Biochemist: The target is a hemerythrin family protein from Geothrix.

Target sequence: MPIAVWSSRYETGIDTIDTQHRALFDALNQLTEAFRTGTSEEHVKAGLNALLAYALEHFQTEEAYMRERAYPGLAAHLAEHERLVGKAQQLEEQFRGGKAVTMEVTIFLADLLAQHIDEYDLAMVRFLTVQPPTVTIQRL

Starting minibinder: SSAEEALMRAALLIEEFALEDAEVSRRFRKWHKAVMGGDDDKIEEFFDYLRKKLDPEQAEELIKVLREYKRLYRAR

Backbone model:
Amino acid sequence: MPIAVWSSRYETGIDTIDTQHRALFDALNQLTEAFRTGTSEEHVKAGLNALLAYALEHFQTEEAYMRERAYPGLAAHLAEHERLVGKAQQLEEQFRGGKAVTMEVTIFLADLLAQHIDEYDLAMVRFLTVQPPTVTIQRL
Amino acid sequence: SSAEEALMRAALLIEEFALEDAEVSRRFRKWHKAVMGGDDDKIEEFFDYLRKKLDPEQAEELIKVLREYKRLYRAR
Repeated sequence: MPIAVWSSRYETGIDTIDTQHRALFDALNQLTEAFRTGTSEEHVKAGLNALLAYALEHFQTEEAYMRERAYPGLAAHLAEHERLVGKAQQLEEQFRGGKAVTMEVTIFLADLLAQHIDEYDLAMVRFLTVQPPTVTIQRL
Repeated sequence: SSAEEALMRAALLIEEFALEDAEVSRRFRKWHKAVMGGDDDKIEEFFDYLRKKLDPEQAEELIKVLREYKRLYRAR
């Protein structure tokens, strides 16, 4: 069962960000599928670590966009990213200490991602698109 | 664990009943959060949604598994 189904509600309209959001959704669904197929705990932990590393890279992409466009909500958005990174670090510490990666964890992460998009990323993109880029329109 | 097994069974039923859309996915995640937070009203909202979405036999089969997960989760 996919726990992070993509839909138009999550579209920001920025191709790089939408590609990364889709990749994060797909990675979460792959982790959930791993429990059904009996994938080893070691491979599941490696998959989770790769997912969390990609999420950090994705946050850096968003931060670059916000800085480039002088987004006034940057400070609040950065604080949210720091909060999510802190949660990821706590999860990594628990798993290093022997706690199993479970389906409950993947559902929790999917909810955090979907909420972050709804509450922070869409607001950011609305600002970023209010100042439309220079577009050459070929009208005859 | 037995709670994790019940959650996996619920996920398999959702797939079997062809409930693999974004609205169901979102409502399932919110339901799971409501279980963790003890919000029984939000838990029943998802069951009401499932009863409208599925025929009665399918709905009650899935709800039974979801209630079992809730019971096992809260017992730990």

All the structures and outcomes we discuss are computed predictions, and none is an experimental measurement.

In the first variant, D21F replaces a binder loop aspartate that only grazes target Val5. Does it enhance binding?

Structural biologist: No, it greatly reduces predicted binding. The variant has no reliable placement on the target, so contacts cannot explain why. Aspartate may help start helix 2, a job phenylalanine does poorly. The starting design remains the baseline.

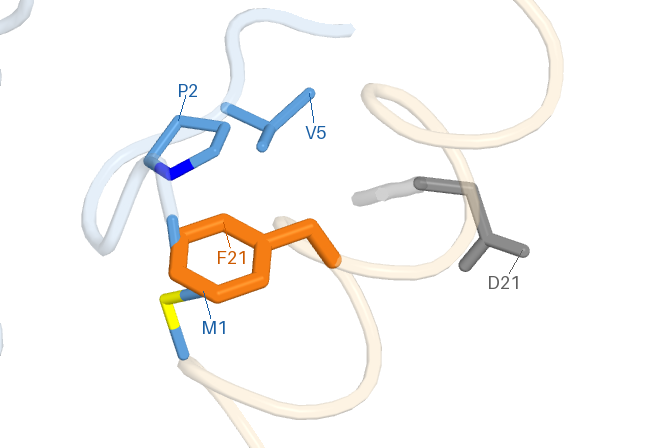
D21F overlaid on the baseline pose, with the old side chain gray, the new one orange, and target Met1, Pro2 and Val5 blue. In every panel, a dashed line is a polar contact in that particular model; the text follows the consensus of the predictions, so the two can differ.

Biochemist: Binder Arg29, in helix 2, hydrogen-bonds to the target's Ile3 backbone and Tyr10, and lies against its Ile107, Ala110 and Asp111. Does R29F make the binder less effective?

Structural biologist: Yes, far less effective in the prediction, with no dependable pose. A phenyl ring cannot donate those hydrogen bonds, which probably anchor the binder.

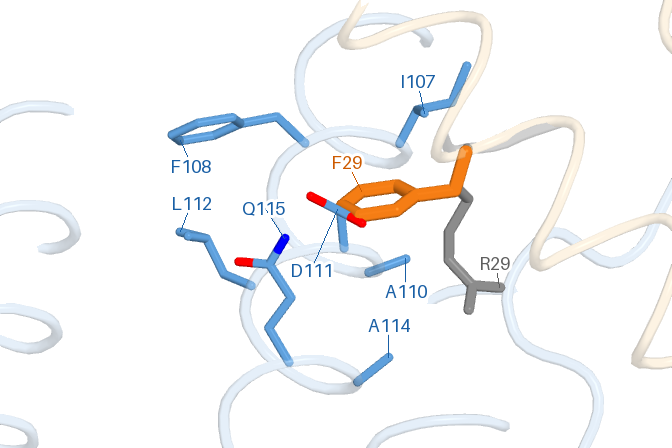
R29F overlaid on the baseline pose, near target Ile107, Ala110 and Asp111.

Biochemist: Leu7, in binder helix 1, rests against target Met103, Glu104 and Ile107. Is L7Y an upgrade?

Structural biologist: No, a predicted downgrade, and the binder's position becomes uncertain. A rigid aromatic ring may fit this patch less well than leucine's compact branches.

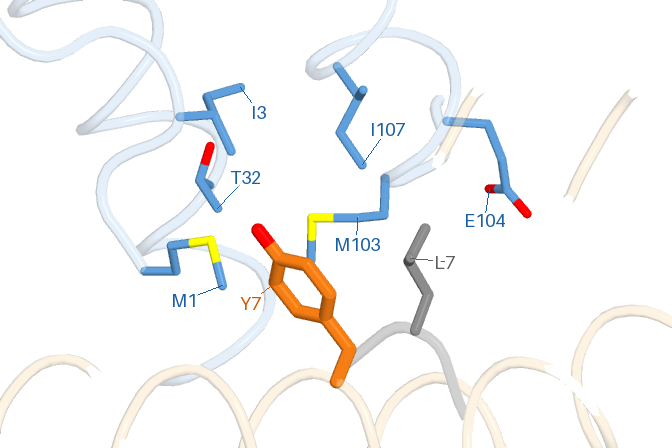
L7Y with target Met103, Glu104 and Ile107.

Biochemist: Binder Lys33, in helix 2, just reaches target Asp111 and Gln115. Does K33R enhance binding?

Structural biologist: Yes, it greatly enhances predicted binding. Arg33 forms a salt bridge with target Asp111, and both hydrogen-bonds to and leans against target Gln115, although binder Met8 loses contact with target Met103. The charge is unchanged, so the gain likely comes from arginine's longer reach and broad guanidinium group, which can engage both partners. K33R joins the baseline.

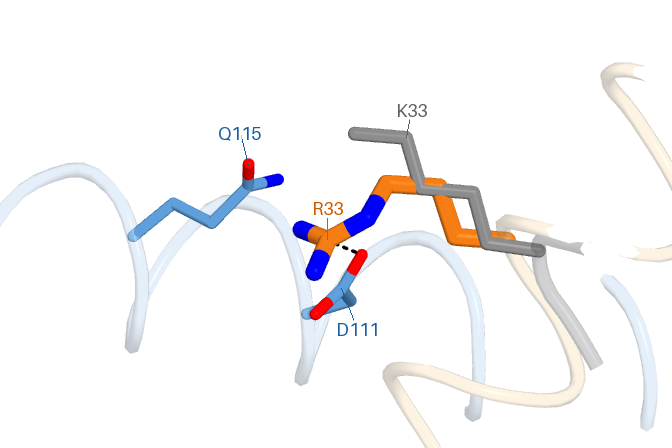
K33R with target Asp111 and Gln115.

Biochemist: Glu4, in binder helix 1, sits against target Thr102 and Met103. It hydrogen-bonds to that threonine and to the backbone of target Met103 and Glu104, close to the latter's negative charge. Does E4R render the binder less effective?

Structural biologist: Yes, it is expected to be far less effective. Arg4 finds no lasting contact, and binder Ile14 and Phe28 lose target Met1. Accepting hydrogen bonds from backbone amides at the start of a target helix apparently matters more than relieving charge repulsion.

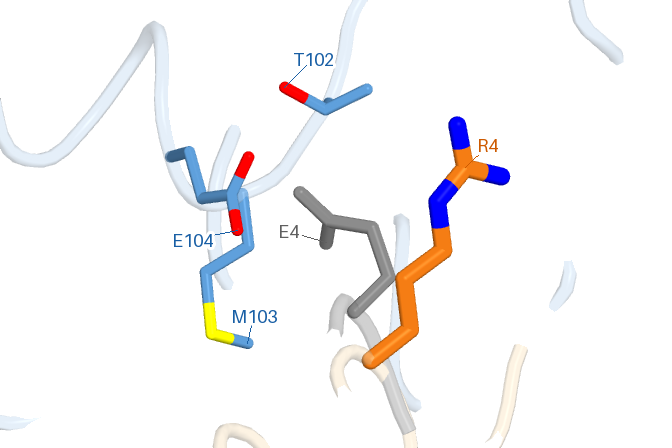
E4R with target Thr102, Met103 and Glu104.

Biochemist: Binder Ala11, in helix 1, touches target Met103. Is A11L an upgrade?

Structural biologist: No, more of a sidegrade in the prediction. Leucine keeps that contact and adds target Met1, but binder Arg33 no longer leans on target Gln115. Gains and losses may cancel, and alanine stays.

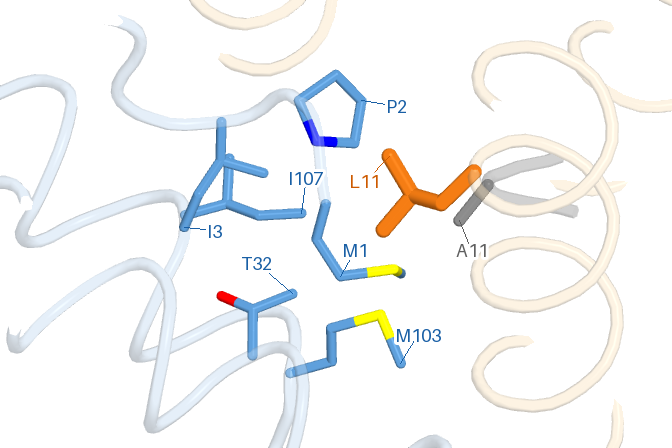
A11L with target Met1, Met103 and Ile107.

Biochemist: His32, in binder helix 2, lies against target Glu104 and Ile107. Does H32W strengthen binding?

Structural biologist: No, it weakens modelled binding. On the target, tryptophan keeps Ile107 but trades Glu104 for Phe108. Binder Glu4 and Leu7 also lose some packing, suggesting that the larger ring disturbs how helix 1 sits.

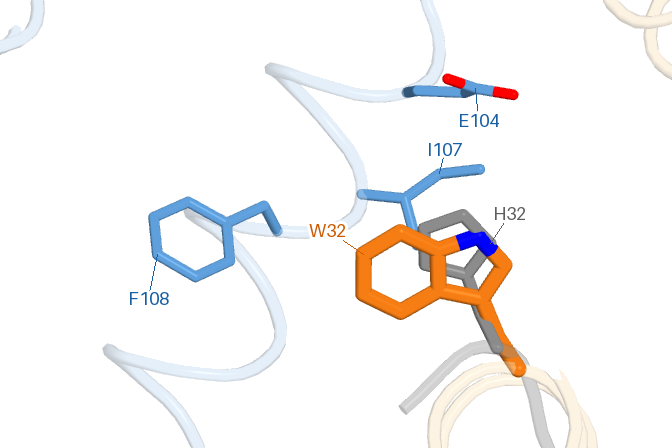
H32W with target Glu104, Ile107 and Phe108.

Biochemist: Binder Ser2, at the start of helix 1, has no persistent target contact. Does S2P make the binder less effective?

Structural biologist: No, it is predicted to be about equally effective. Proline makes no lasting contact either, and is probably tolerated because a helix's first turn does not need the backbone amide hydrogen it lacks. The baseline keeps serine.

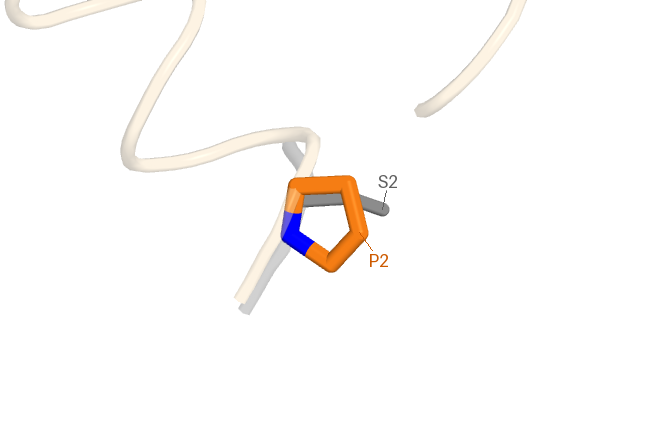
S2P, with no target residue near enough to be drawn.

Biochemist: Tyr73, in binder helix 4, only brushes target Glu104. Is Y73L an upgrade?

Structural biologist: No, a large predicted downgrade. Leucine does settle against target Glu104, but binder Leu7 loses that residue, and binder Glu4 loses its packing with target Thr102 and Met103. Tyrosine may therefore support the interface indirectly, by keeping the binder's helices aligned.

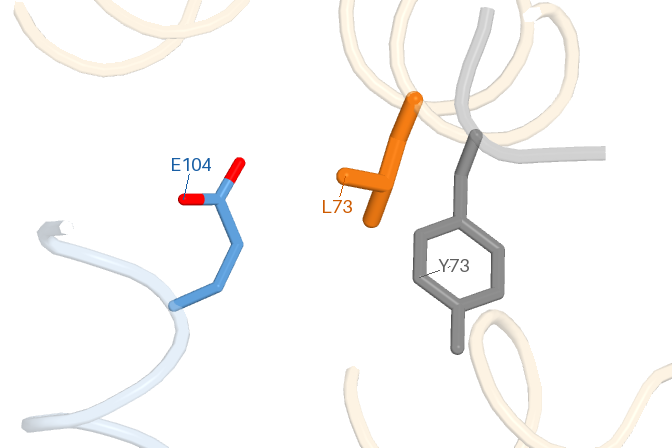
Y73L with target Glu104.

Biochemist: Back to binder Glu4, with its hydrogen bonds to target Thr102 and the backbone just beyond. Does E4Y enhance binding?

Structural biologist: No, computed binding drops sharply, and no trustworthy pose emerges. Like arginine, tyrosine presumably cannot replace a carboxylate that accepts several hydrogen bonds at once.

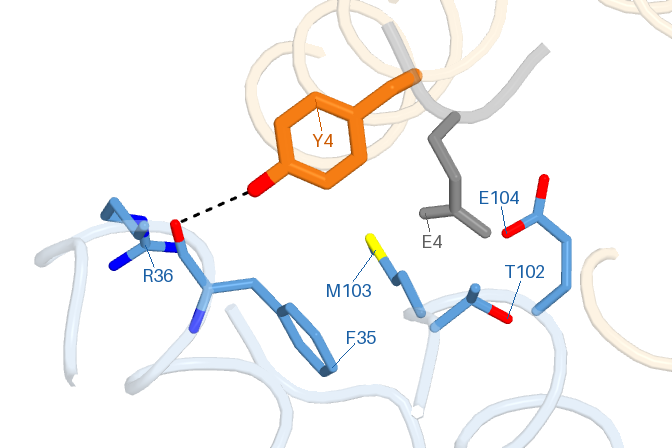
E4Y with target Phe35, Arg36, Thr102, Met103 and Glu104.

Biochemist: R29N puts a small polar residue in place of the binder arginine that links the target's Ile3 backbone, Tyr10, Ala110 and Asp111. Is the binder less effective?

Structural biologist: Yes, far less so by prediction, and it cannot be placed with confidence. Asparagine can donate hydrogen bonds, but it is uncharged and probably too short to span those partners.

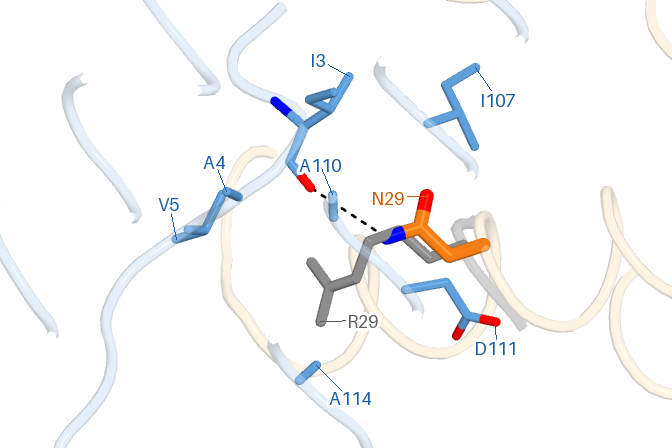
R29N with target Ile3, Ala110 and Asp111.

Biochemist: Binder Arg26, in helix 2, lies against target Arg9, bringing positive charges together. Is R26Y an upgrade?

Structural biologist: No, a predicted sidegrade. Tyrosine only skims target Arg9, so lost packing may offset the relief from repulsion, or this contact may simply matter little. Arginine stays.

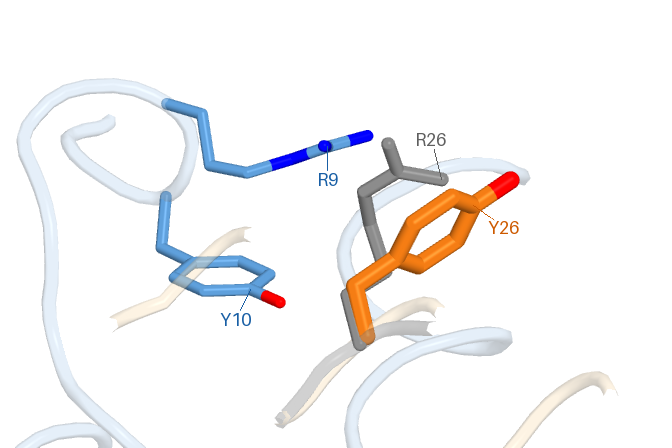
R26Y with target Arg9 and Tyr10.

Biochemist: Glutamine is longer than asparagine. In place of binder Arg29, with its bonds to target Ile3 and Tyr10, does R29Q improve binding?

Structural biologist: No, predicted binding falls far below the baseline, again without a credible pose. An aromatic ring and both amides fare badly, suggesting that the site needs arginine's combination of reach, charge and hydrogen-bond donors.

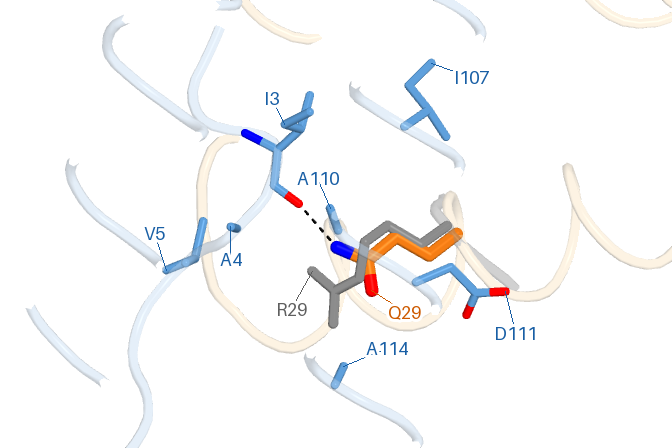
R29Q with target Ile3, Ala110 and Asp111.

Biochemist: Ala22, early in binder helix 2, touches target Val5. Does A22K render the binder less effective?

Structural biologist: Yes, it is modelled as far less effective. Its placement is too uncertain to give contacts, but a long, charged side chain plausibly suits this spot poorly, where a methyl group met a hydrophobic valine.

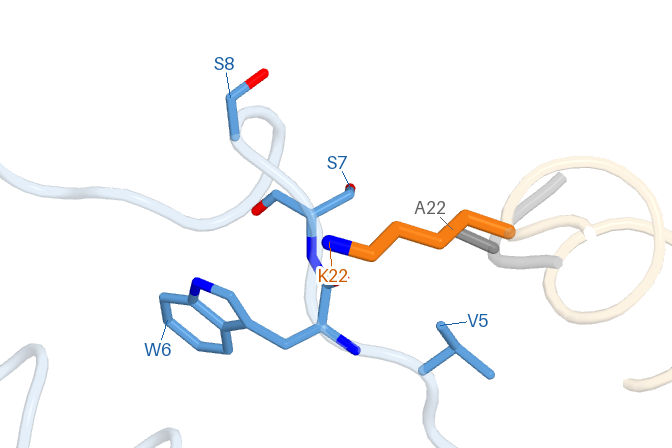
A22K overlaid on the baseline pose, near target Val5, Trp6 and Ser7.

Biochemist: L7F offers a ring without tyrosine's hydroxyl, where binder Leu7 meets target Met103, Glu104 and Ile107. Is it an upgrade?

Structural biologist: No, a large computed downgrade. Phenylalanine touches target Met1, Met103 and Ile107, while binder Glu4 loses its packing and its hydrogen bond to the target's Met103 backbone. Since both aromatics do worse than leucine, the trouble is probably the ring's size and shape.

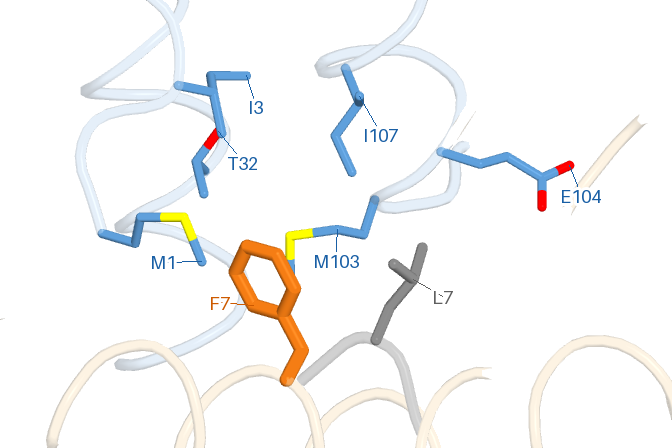
L7F with target Met1, Met103, Glu104 and Ile107.

Biochemist: Binder Ser25, in helix 2, hydrogen-bonds to the target's Ile3 backbone and touches its Val5. Does S25W enhance binding?

Structural biologist: Yes, it enhances predicted binding. Tryptophan gives up the hydrogen bond but spreads over target Pro2, Ile3 and Val5. Binder Met8 and Leu12 take over from Ile14 and Phe28 against target Met1, and binder Glu15 gains target Pro2. Covering more of this nonpolar stretch likely outweighs the lost bond. S25W joins K33R in the baseline.

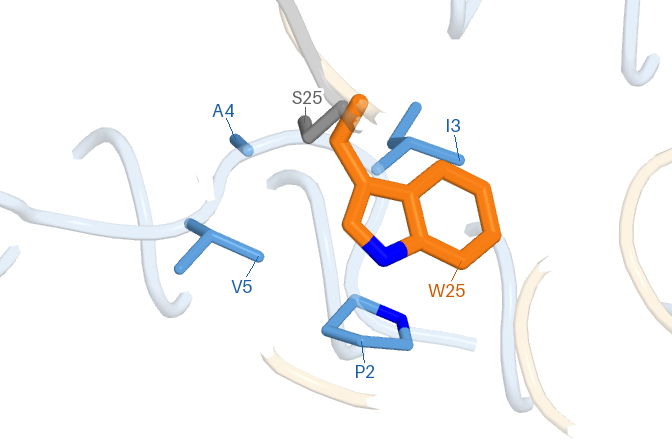
S25W with target Pro2, Ile3, Ala4 and Val5.

Biochemist: With binder Trp25 now covering target Pro2, Ile3 and Val5, does W25R make the binder less effective?

Structural biologist: Yes, far less effective, according to the prediction. Arginine hydrogen-bonds to the target's Pro2 backbone and still touches its Ile3 and Val5, but both binder position 25 and binder Glu15 lose their packing against that proline. As with serine, a backbone hydrogen bond seems worth less here than a broad ring.

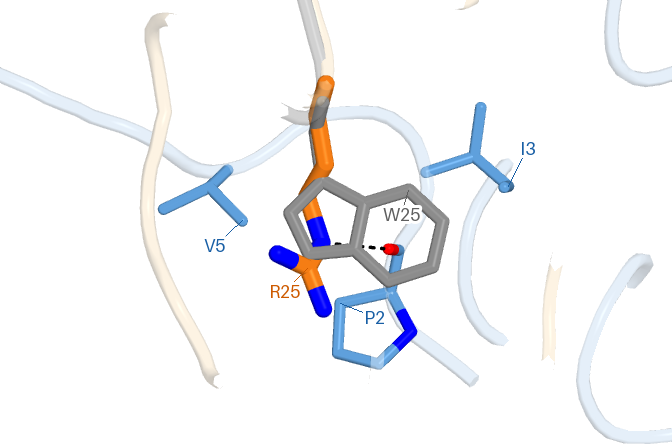
W25R with target Pro2, Ile3 and Val5.

Biochemist: Binder His32 still rests against target Glu104 and Ile107. Is H32Y an upgrade?

Structural biologist: No, a predicted downgrade. Tyrosine keeps both contacts, but binder Glu4 loses its hydrogen bond to the target's Glu104 backbone, and binder Leu7 loses target Met103. Binder Glu15 also comes near the like-charged target Glu33. As with tryptophan, a bigger ring here appears to unsettle helix 1.

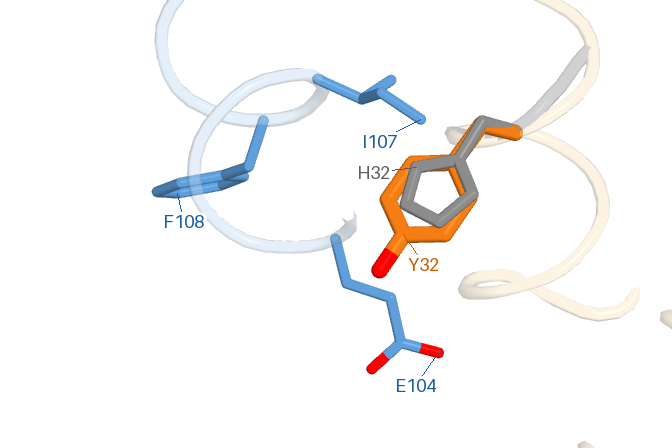
H32Y with target Glu104, Ile107 and Phe108.

Biochemist: Which design is best overall?

Structural biologist: The one carrying K33R and S25W. It is predicted to bind far better than the starting design, and its interface is modelled with confidence.

Final sequence: SSAEEALMRAALLIEEFALEDAEVWRRFRKWHRAVMGGDDDKIEEFFDYLRKKLDPEQAEELIKVLREYKRLYRAR

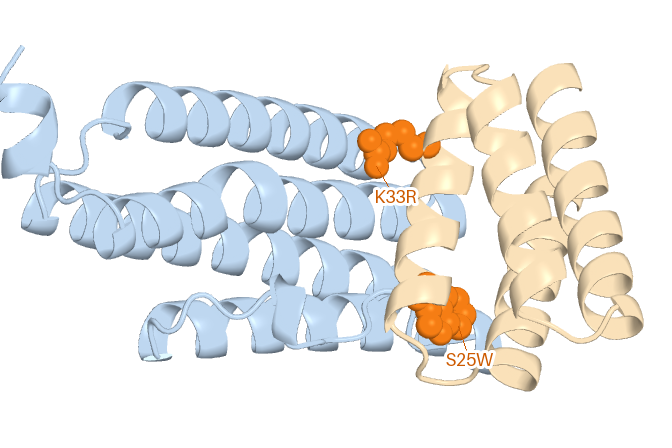
The whole final complex, with the target pale blue, the binder pale orange, and the S25W and K33R side chains as orange spheres.

Biochemist: What does this target want from a binder?

Structural biologist: The predictions favor well-placed polar anchors. Binder Glu4 accepts backbone hydrogen bonds from target Met103 and Glu104, binder Arg29 bonds to the target's Ile3 backbone and Tyr10, and binder Arg33 engages target Asp111 and Gln115.

Around those anchors, they favor side chains sized to their sites: a broad tryptophan at binder position 25 over the target's nonpolar N-terminal stretch, leucine at 7, a small alanine at 22 and a compact histidine at 32. Binder Asp21 and Tyr73 look worth keeping despite little direct contact, while positions 2, 11 and 26 tolerate the changes tried.

They disfavor replacing the anchors, even to remove a like-charge pairing, and putting long, charged residues at binder positions 22 or 25. They also disfavor bulkier aromatics at 7 or 32, where extra size seems to cost contacts elsewhere in the interface.